The starting design was a 122-residue nanobody, and in the modeling it had no settled way of sitting on its target, a bacterial response regulatory domain-containing protein.

The target sequence: MAIRVLLADDHEILRDGLSALLGRDKDIHVVGAASNGLEACELAKSLNPDVIVMDVSMPILNGIEATQKIMSEMPDMKIIALTMHREKFYVNGIKASGAKGYLLKDCAFDQLRNAIHTIANGDEYFENSLAVKV

The starting nanobody: EVQLQASGGGLVQAGGSLRLSCAASGSISSYPIVAWYRQSPGKERELVAKSLFVYTEYADSVKGRFTISNDAAKNTVDLQMNSLKPEDTAVYYCNAANEDGFNGDDSEGNVWGQGTQVTVSS

A model of the two together, with the target as the first chain:
Amino acid sequence: MAIRVLLADDHEILRDGLSALLGRDKDIHVVGAASNGLEACELAKSLNPDVIVMDVSMPILNGIEATQKIMSEMPDMKIIALTMHREKFYVNGIKASGAKGYLLKDCAFDQLRNAIHTIANGDEYFENSLAVKV
Amino acid sequence: EVQLQASGGGLVQAGGSLRLSCAASGSISSYPIVAWYRQSPGKERELVAKSLFVYTEYADSVKGRFTISNDAAKNTVDLQMNSLKPEDTAVYYCNAANEDGFNGDDSEGNVWGQGTQVTVSS
Repeated sequence: MAIRVLLADDHEILRDGLSALLGRDKDIHVVGAASNGLEACELAKSLNPDVIVMDVSMPILNGIEATQKIMSEMPDMKIIALTMHREKFYVNGIKASGAKGYLLKDCAFDQLRNAIHTIANGDEYFENSLAVKV
Repeated sequence: EVQLQASGGGLVQAGGSLRLSCAASGSISSYPIVAWYRQSPGKERELVAKSLFVYTEYADSVKGRFTISNDAAKNTVDLQMNSLKPEDTAVYYCNAANEDGFNGDDSEGNVWGQGTQVTVSS
């Protein structure tokens, strides 16, 4: 059974590229794409995805606000935030919004794929869970 | 273009309260971080309170006395200051920052308002 993924990012090239790359994974199905946080909220309700990949920096309604709004209405939703920053303040704010994981926007595609599988299984995916070299 | 205007400063007795307001002239949704800084003469500007929407952090010197909050009806970010002390005397500045500029400096990605003077007499 494929994990149903909604992508939310205001950068068309990145959004299209991630959709194409994720579509190659037989366990993932991209069910929609949003270009702003308000659209992400609307599509979350209408599509009821398993996982949302949510860009933080979006117009109209940013990804942190969108995450908070979705979690207030759909508390079981699983959201991965994409951010350009690793700073503790940002990570803490992302956690406080209800997101179950975060990734840097320049992360390797395998990290994104792994994060999607992890939070679909009910686990969290924050920066310390990326320590693959022990 | 987003512009910020800080207001609400004034003269207050020690132990008193003031509410500062930071009004935005446009949508600040592209600026996930909103902060209040303050600067006393001859000192560096220091962080007072910082928010990422509902998530907030405060300088230790003001924790428990100051509260940053959002007023969506006015499109403002406010700073409620209670139990004021003479050492809180400063010019207070509001700041909005995107991911590129979250450090509260003059770099691109930061927007600053004009300051408002807060004076706390003993």

Every structure and binding effect here was computed, not measured. Each step mutated the best design so far, the parent. Numbering is sequential along each chain, with no antibody scheme, and residues belong to the nanobody unless marked as the target's.

## Step 1: Y55L, E57R, F102I

With Y55L and E57R in CDR2 and F102I in CDR3, binding was predicted to go down. Two aromatic rings became aliphatic side chains and a charge was reversed, but neither design could be placed reliably, so contacts offered no explanation.

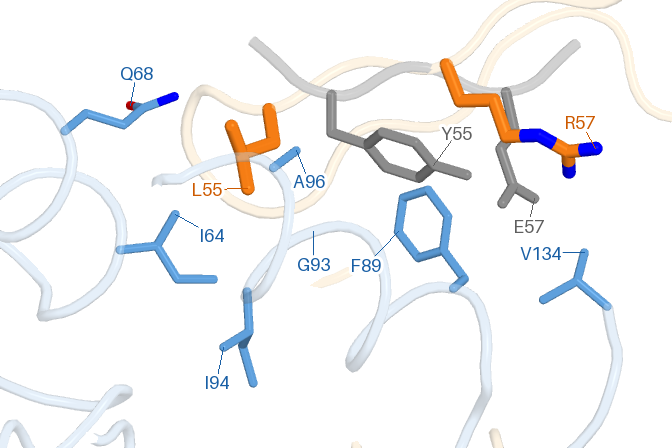
Y55L and E57R near target Q68, F89 and A96, with old side chains gray, new ones orange and target residues blue. Dashes in these pictures mark polar contacts in a single prediction; the text goes by what most predictions agree on, which may be fewer bonds.

## Step 2: V54T

V54T, in CDR2, likely made the nanobody a tighter binder, according to the model. A defined pose emerged, with T54 hydrogen-bonded to target Q68. Threonine keeps valine's branched shape but trades a methyl for a hydroxyl, which plausibly suited that glutamine's amide. This became the parent.

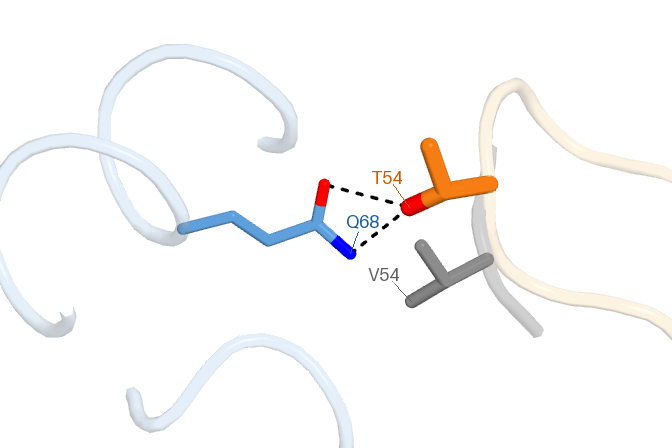
V54T beside target Q68.

## Step 3: F102W

The modeling suggested that F102W loosened binding. In the parent, F102 of CDR3 rested against target E87; with tryptophan, the pose became uncertain. Perhaps the larger ring did not fit there.

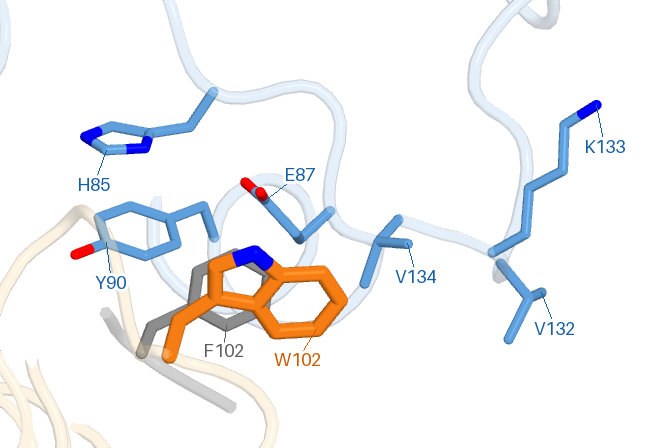
F102W near target H85, E87 and Y90.

## Step 4: T54I

When T54I was applied, predicted binding fell. Isoleucine lacks the hydroxyl that threonine could offer target Q68, which may be why this variant had no dependable pose. T54 stayed.

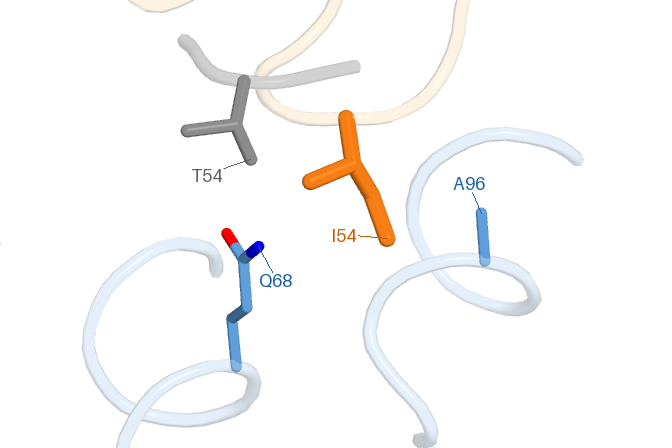
T54I with target Q68 and A96.

## Step 5: D100N

D100N, in CDR3, left the binder neither tighter nor looser in the prediction. Acid and amide alike only grazed target H85, so the charge seemed to matter little. F53 gained a contact with target I64, without evident benefit, and the parent was kept.

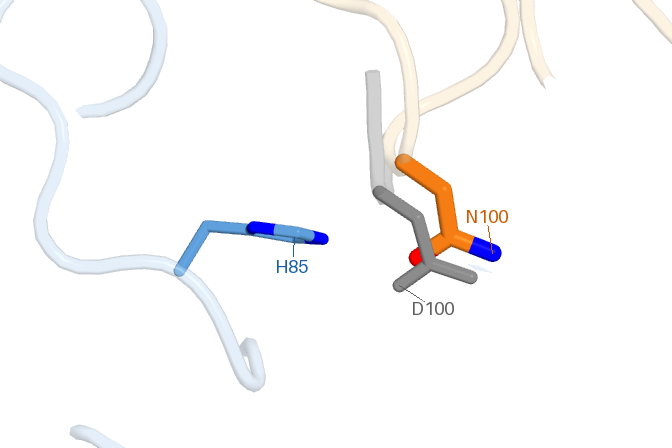
D100N beside target H85.

## Step 6: K50Y, L52A, N103D

The model indicated that K50Y, L52A and N103D together greatly loosened binding. In CDR2, K50 had lain against target F89, and L52 against the target's hydrophobic I64, F89 and Y90, while N103 in CDR3 had no lasting partner. The variant could not be placed with confidence. Shortening the leucine may have hollowed out that packing, though no mutation was tested alone.

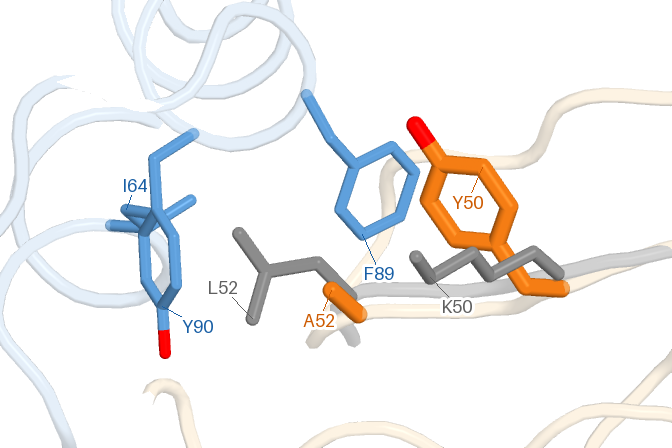
L52A and K50Y, superposed, with target I64, F89 and Y90.

## Step 7: I33E, F53H, F102N

With I33E, F53H and F102N, one in each CDR, computed binding went down. I33 had packed against target F89 and Y90, F53 against target N62 and E65, and F102 against target E87. All three became more polar, and the pose lost definition. A carboxylate facing two aromatic rings was one plausible cost.

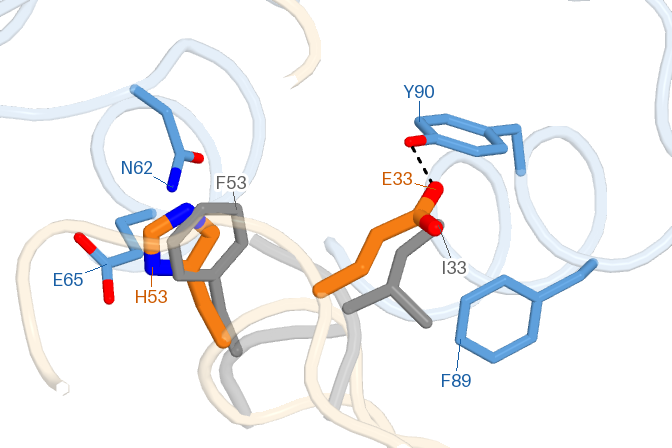
F53H and I33E with target N62, E65, F89 and Y90.

## Step 8: N98T

N98T was predicted to make a tighter binder. Neither residue at this CDR3 position touched the target consistently, but elsewhere E99 gained a hydrogen bond to target H85, F102 reached target F89, and F53 met target I64. The effect was presumably indirect, perhaps through the loop's shape. T98 was carried forward alongside T54.

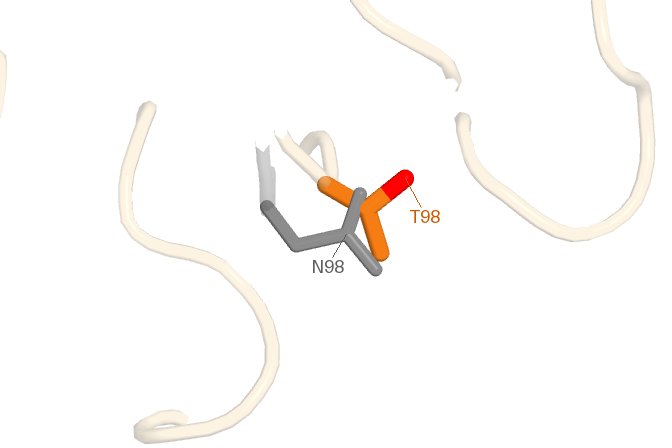
N98T, with no target residue close enough to draw.

## Step 9: K50H, F53Y, Y55M

The calculation suggested that K50H, F53Y and Y55M sharply weakened binding. All three altered CDR2 contacts: K50 with target F89, F53 with target N62 and I64, and Y55 with the target helix bearing F89, N92, G93 and A96. No reliable pose remained. Flexible methionine may have covered that helix less well than a flat ring, but the blame could not be divided.

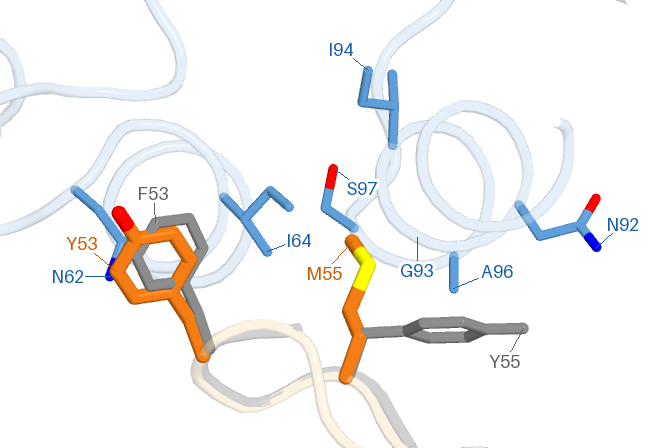
Y55M and F53Y, superposed, near target N62, I64, N92 and G93.

## Step 10: F53Y, Y55N, D105G

Once F53Y, Y55N and D105G were applied, predicted binding dropped steeply. D105 in CDR3 had no regular contact, whereas the two rings had covered target N62 and I64 and the target helix around G93. The placement again became uncertain. Losing the ring at 55, adding a hydroxyl at 53 or making CDR3 more flexible could each have contributed.

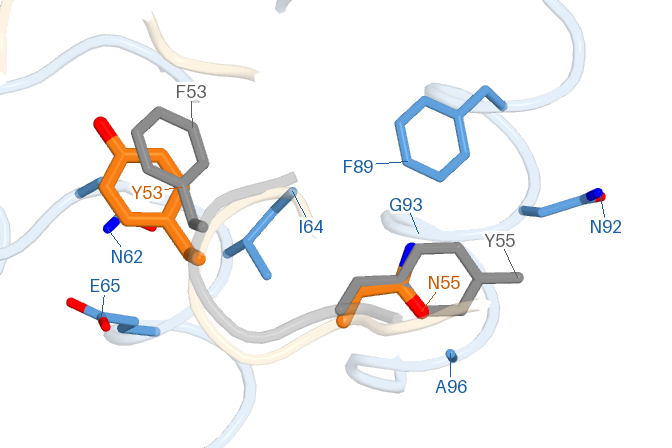
F53Y and Y55N, superposed, near target N62, I64, F89 and N92.

## Step 11: F53E, D100A, D105N

F53E, D100A and D105N likely made a looser binder, by the model's estimate. E53 hydrogen-bonded to target N62 and packed against target I64 and E65, but that put two negative charges close together, a probable penalty. A100 and N105, at previously unengaged positions, merely brushed target H85. Hydrogen bonds also moved: Y55 replaced E57 at target N92, and E99 switched from target H85 to T83.

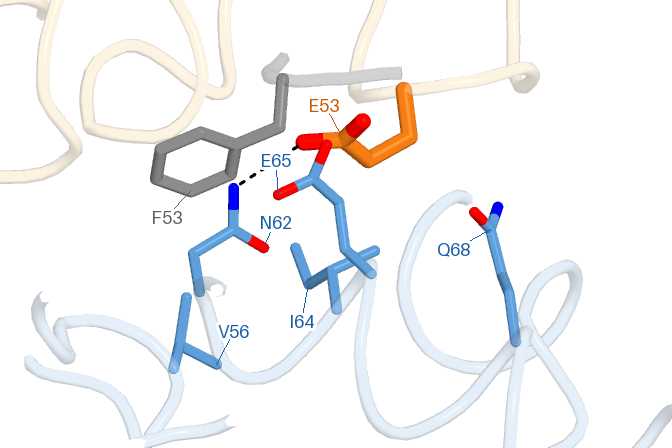
F53E among target N62, I64 and E65.

## Step 12: S51Y

The modeling pointed to S51Y loosening binding severely. This small CDR2 serine had only skimmed target F89, and tyrosine left no clear pose. Its bulk may have displaced the neighboring K50 and L52, both of which leaned on that same target ring.

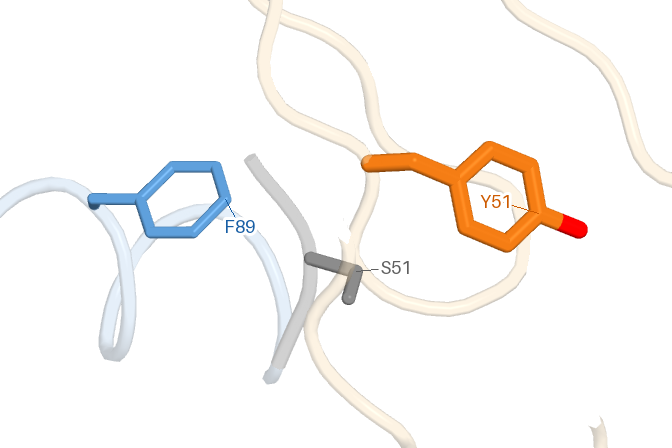
S51Y beside target F89.

## Step 13: L52I, F53Y, E57M

With L52I, F53Y and E57M, binding was expected to fall a long way. L52 and F53 had covered the target surface around I64, F89 and Y90, while E57 touched target F89 and hydrogen-bonded to target N92. The variant had no convincing placement. Altered branching at 52 or the loss of the polar bond might have mattered. Every set containing F53Y had fared badly, but that mutation was never isolated.

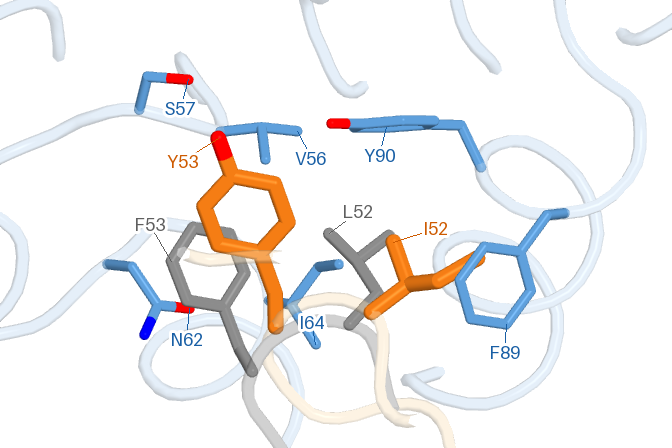
F53Y and L52I, superposed, with target N62, I64, F89 and Y90.

## Step 14: S30G, F53G, D100E

The modeled complex suggested that S30G, F53G and D100E greatly tightened binding. The pose shifted. Where S30 had made no steady contact, G30 in CDR1 lay lightly along the target loop from M58 to N62. Its neighbor S29 now packed against target L61 and hydrogen-bonded through its backbone to target N62. E100 reached target M84, which the shorter aspartate had not held.

G53 only grazed target I64 and Q68, T54 gave up its packing with target E65 and its bond to target Q68, and Y55 left target A96. Removing two side chains may have let CDR1 settle closer, although credit belonged to the set. All three mutations entered the parent.

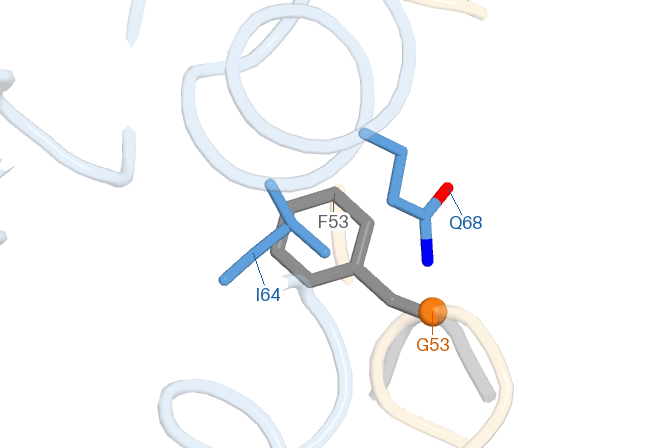
F53G, superposed, with target I64 and Q68.

## Step 15: G30S, K50F, F102Q

When G30S, K50F and F102Q were applied, modeled binding went down sharply. Locally, each looked reasonable: S30 packed against target P59, F50 kept lysine's contact with target F89, and Q102 turned a glancing touch on target Y90 into a hydrogen bond. T54 even regained its bond to target Q68. However, I33 and L52 both lost target F89, and E99 lost its bond to target S57. Those central contacts apparently outweighed the gains.

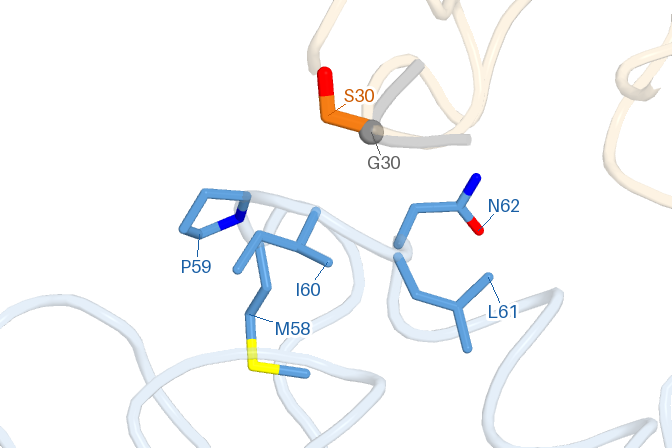
G30S along the target loop from M58 to N62.

## Step 16: V34K, T54I

V34K with T54I was predicted to give a tighter binder. V34 in CDR1 had no stable partner, but the long, positive lysine formed a salt bridge with target E65. T54 had scarcely reached target Q68 and A96; I54 packed against both and hydrogen-bonded to that glutamine through its backbone.

T54I alone had lowered predicted binding in step 4. The shifted pose may have made the hydroxyl dispensable, or K34 may have supplied the gain. Both mutations were kept.

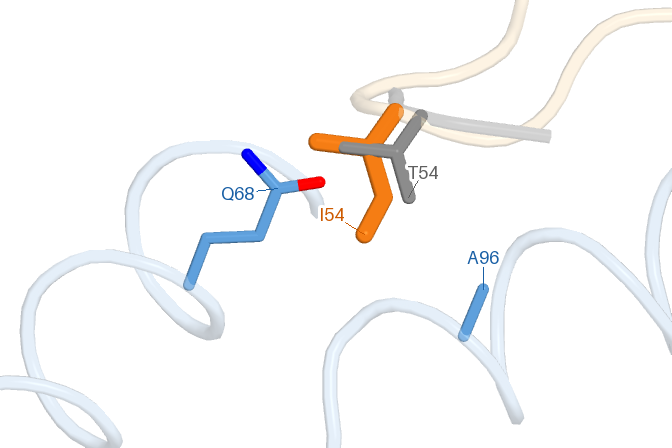
T54I with target Q68 and A96.

## Step 17: G53N, I54V

The modeled complex indicated that G53N and I54V loosened binding. N53 improved on glycine's faint contacts, packing against target I64 and hydrogen-bonding to target Q68. The shorter V54, though, lost the backbone bond and hardly reached target Q68 and A96. That loss, or the loss of glycine's backbone freedom, may have cost more than asparagine added.

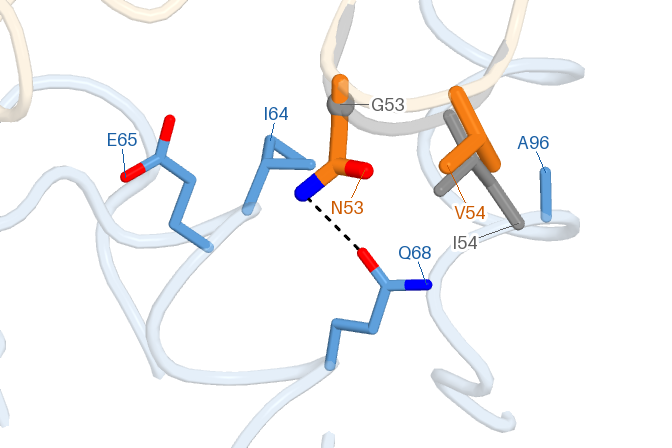
G53N and I54V with target I64, E65, Q68 and A96.

## The resulting design

The best design came from step 16 and was predicted to bind far better than the start, in a well-defined pose. It carried S30G, V34K, F53G, V54I, N98T and D100E.

Its sequence: EVQLQASGGGLVQAGGSLRLSCAASGSISGYPIKAWYRQSPGKERELVAKSLGIYTEYADSVKGRFTISNDAAKNTVDLQMNSLKPEDTAVYYCNAATEEGFNGDDSEGNVWGQGTQVTVSS

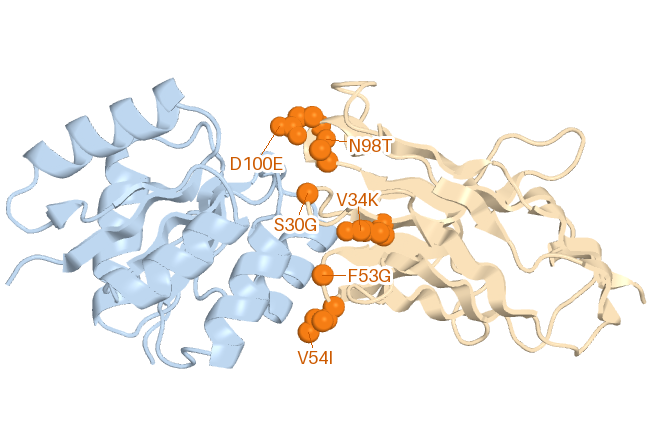
The final complex, with the target pale blue, the nanobody pale orange and side chains that differ from the start as orange spheres.

So what did this target want? The predictions favored a hydrophobic center, with I33 and L52 against target F89 and Y90, K50 and E57 flanking target F89, and aromatic Y55 along the helix at target N92 and G93. Polar contacts surrounded it. The S29 backbone bonded to target N62, with P32 packed alongside, and positive K34 paired with target E65. E99 bonded to target S57, T83 and the M84 backbone, despite the like charge of target D55 nearby, and N103 bonded to target H85 and Y90.

In the combinations tried, the predictions also favored glycines at 30 and 53, threonine at 98, glutamate at 100 reaching target M84 and, in the final pose, isoleucine at 54 against target Q68 and A96. They disfavored tyrosine at 51 and tryptophan at 102, as well as sets that put an acid beside target E65, removed the ring at 55 or disturbed the packing around target F89.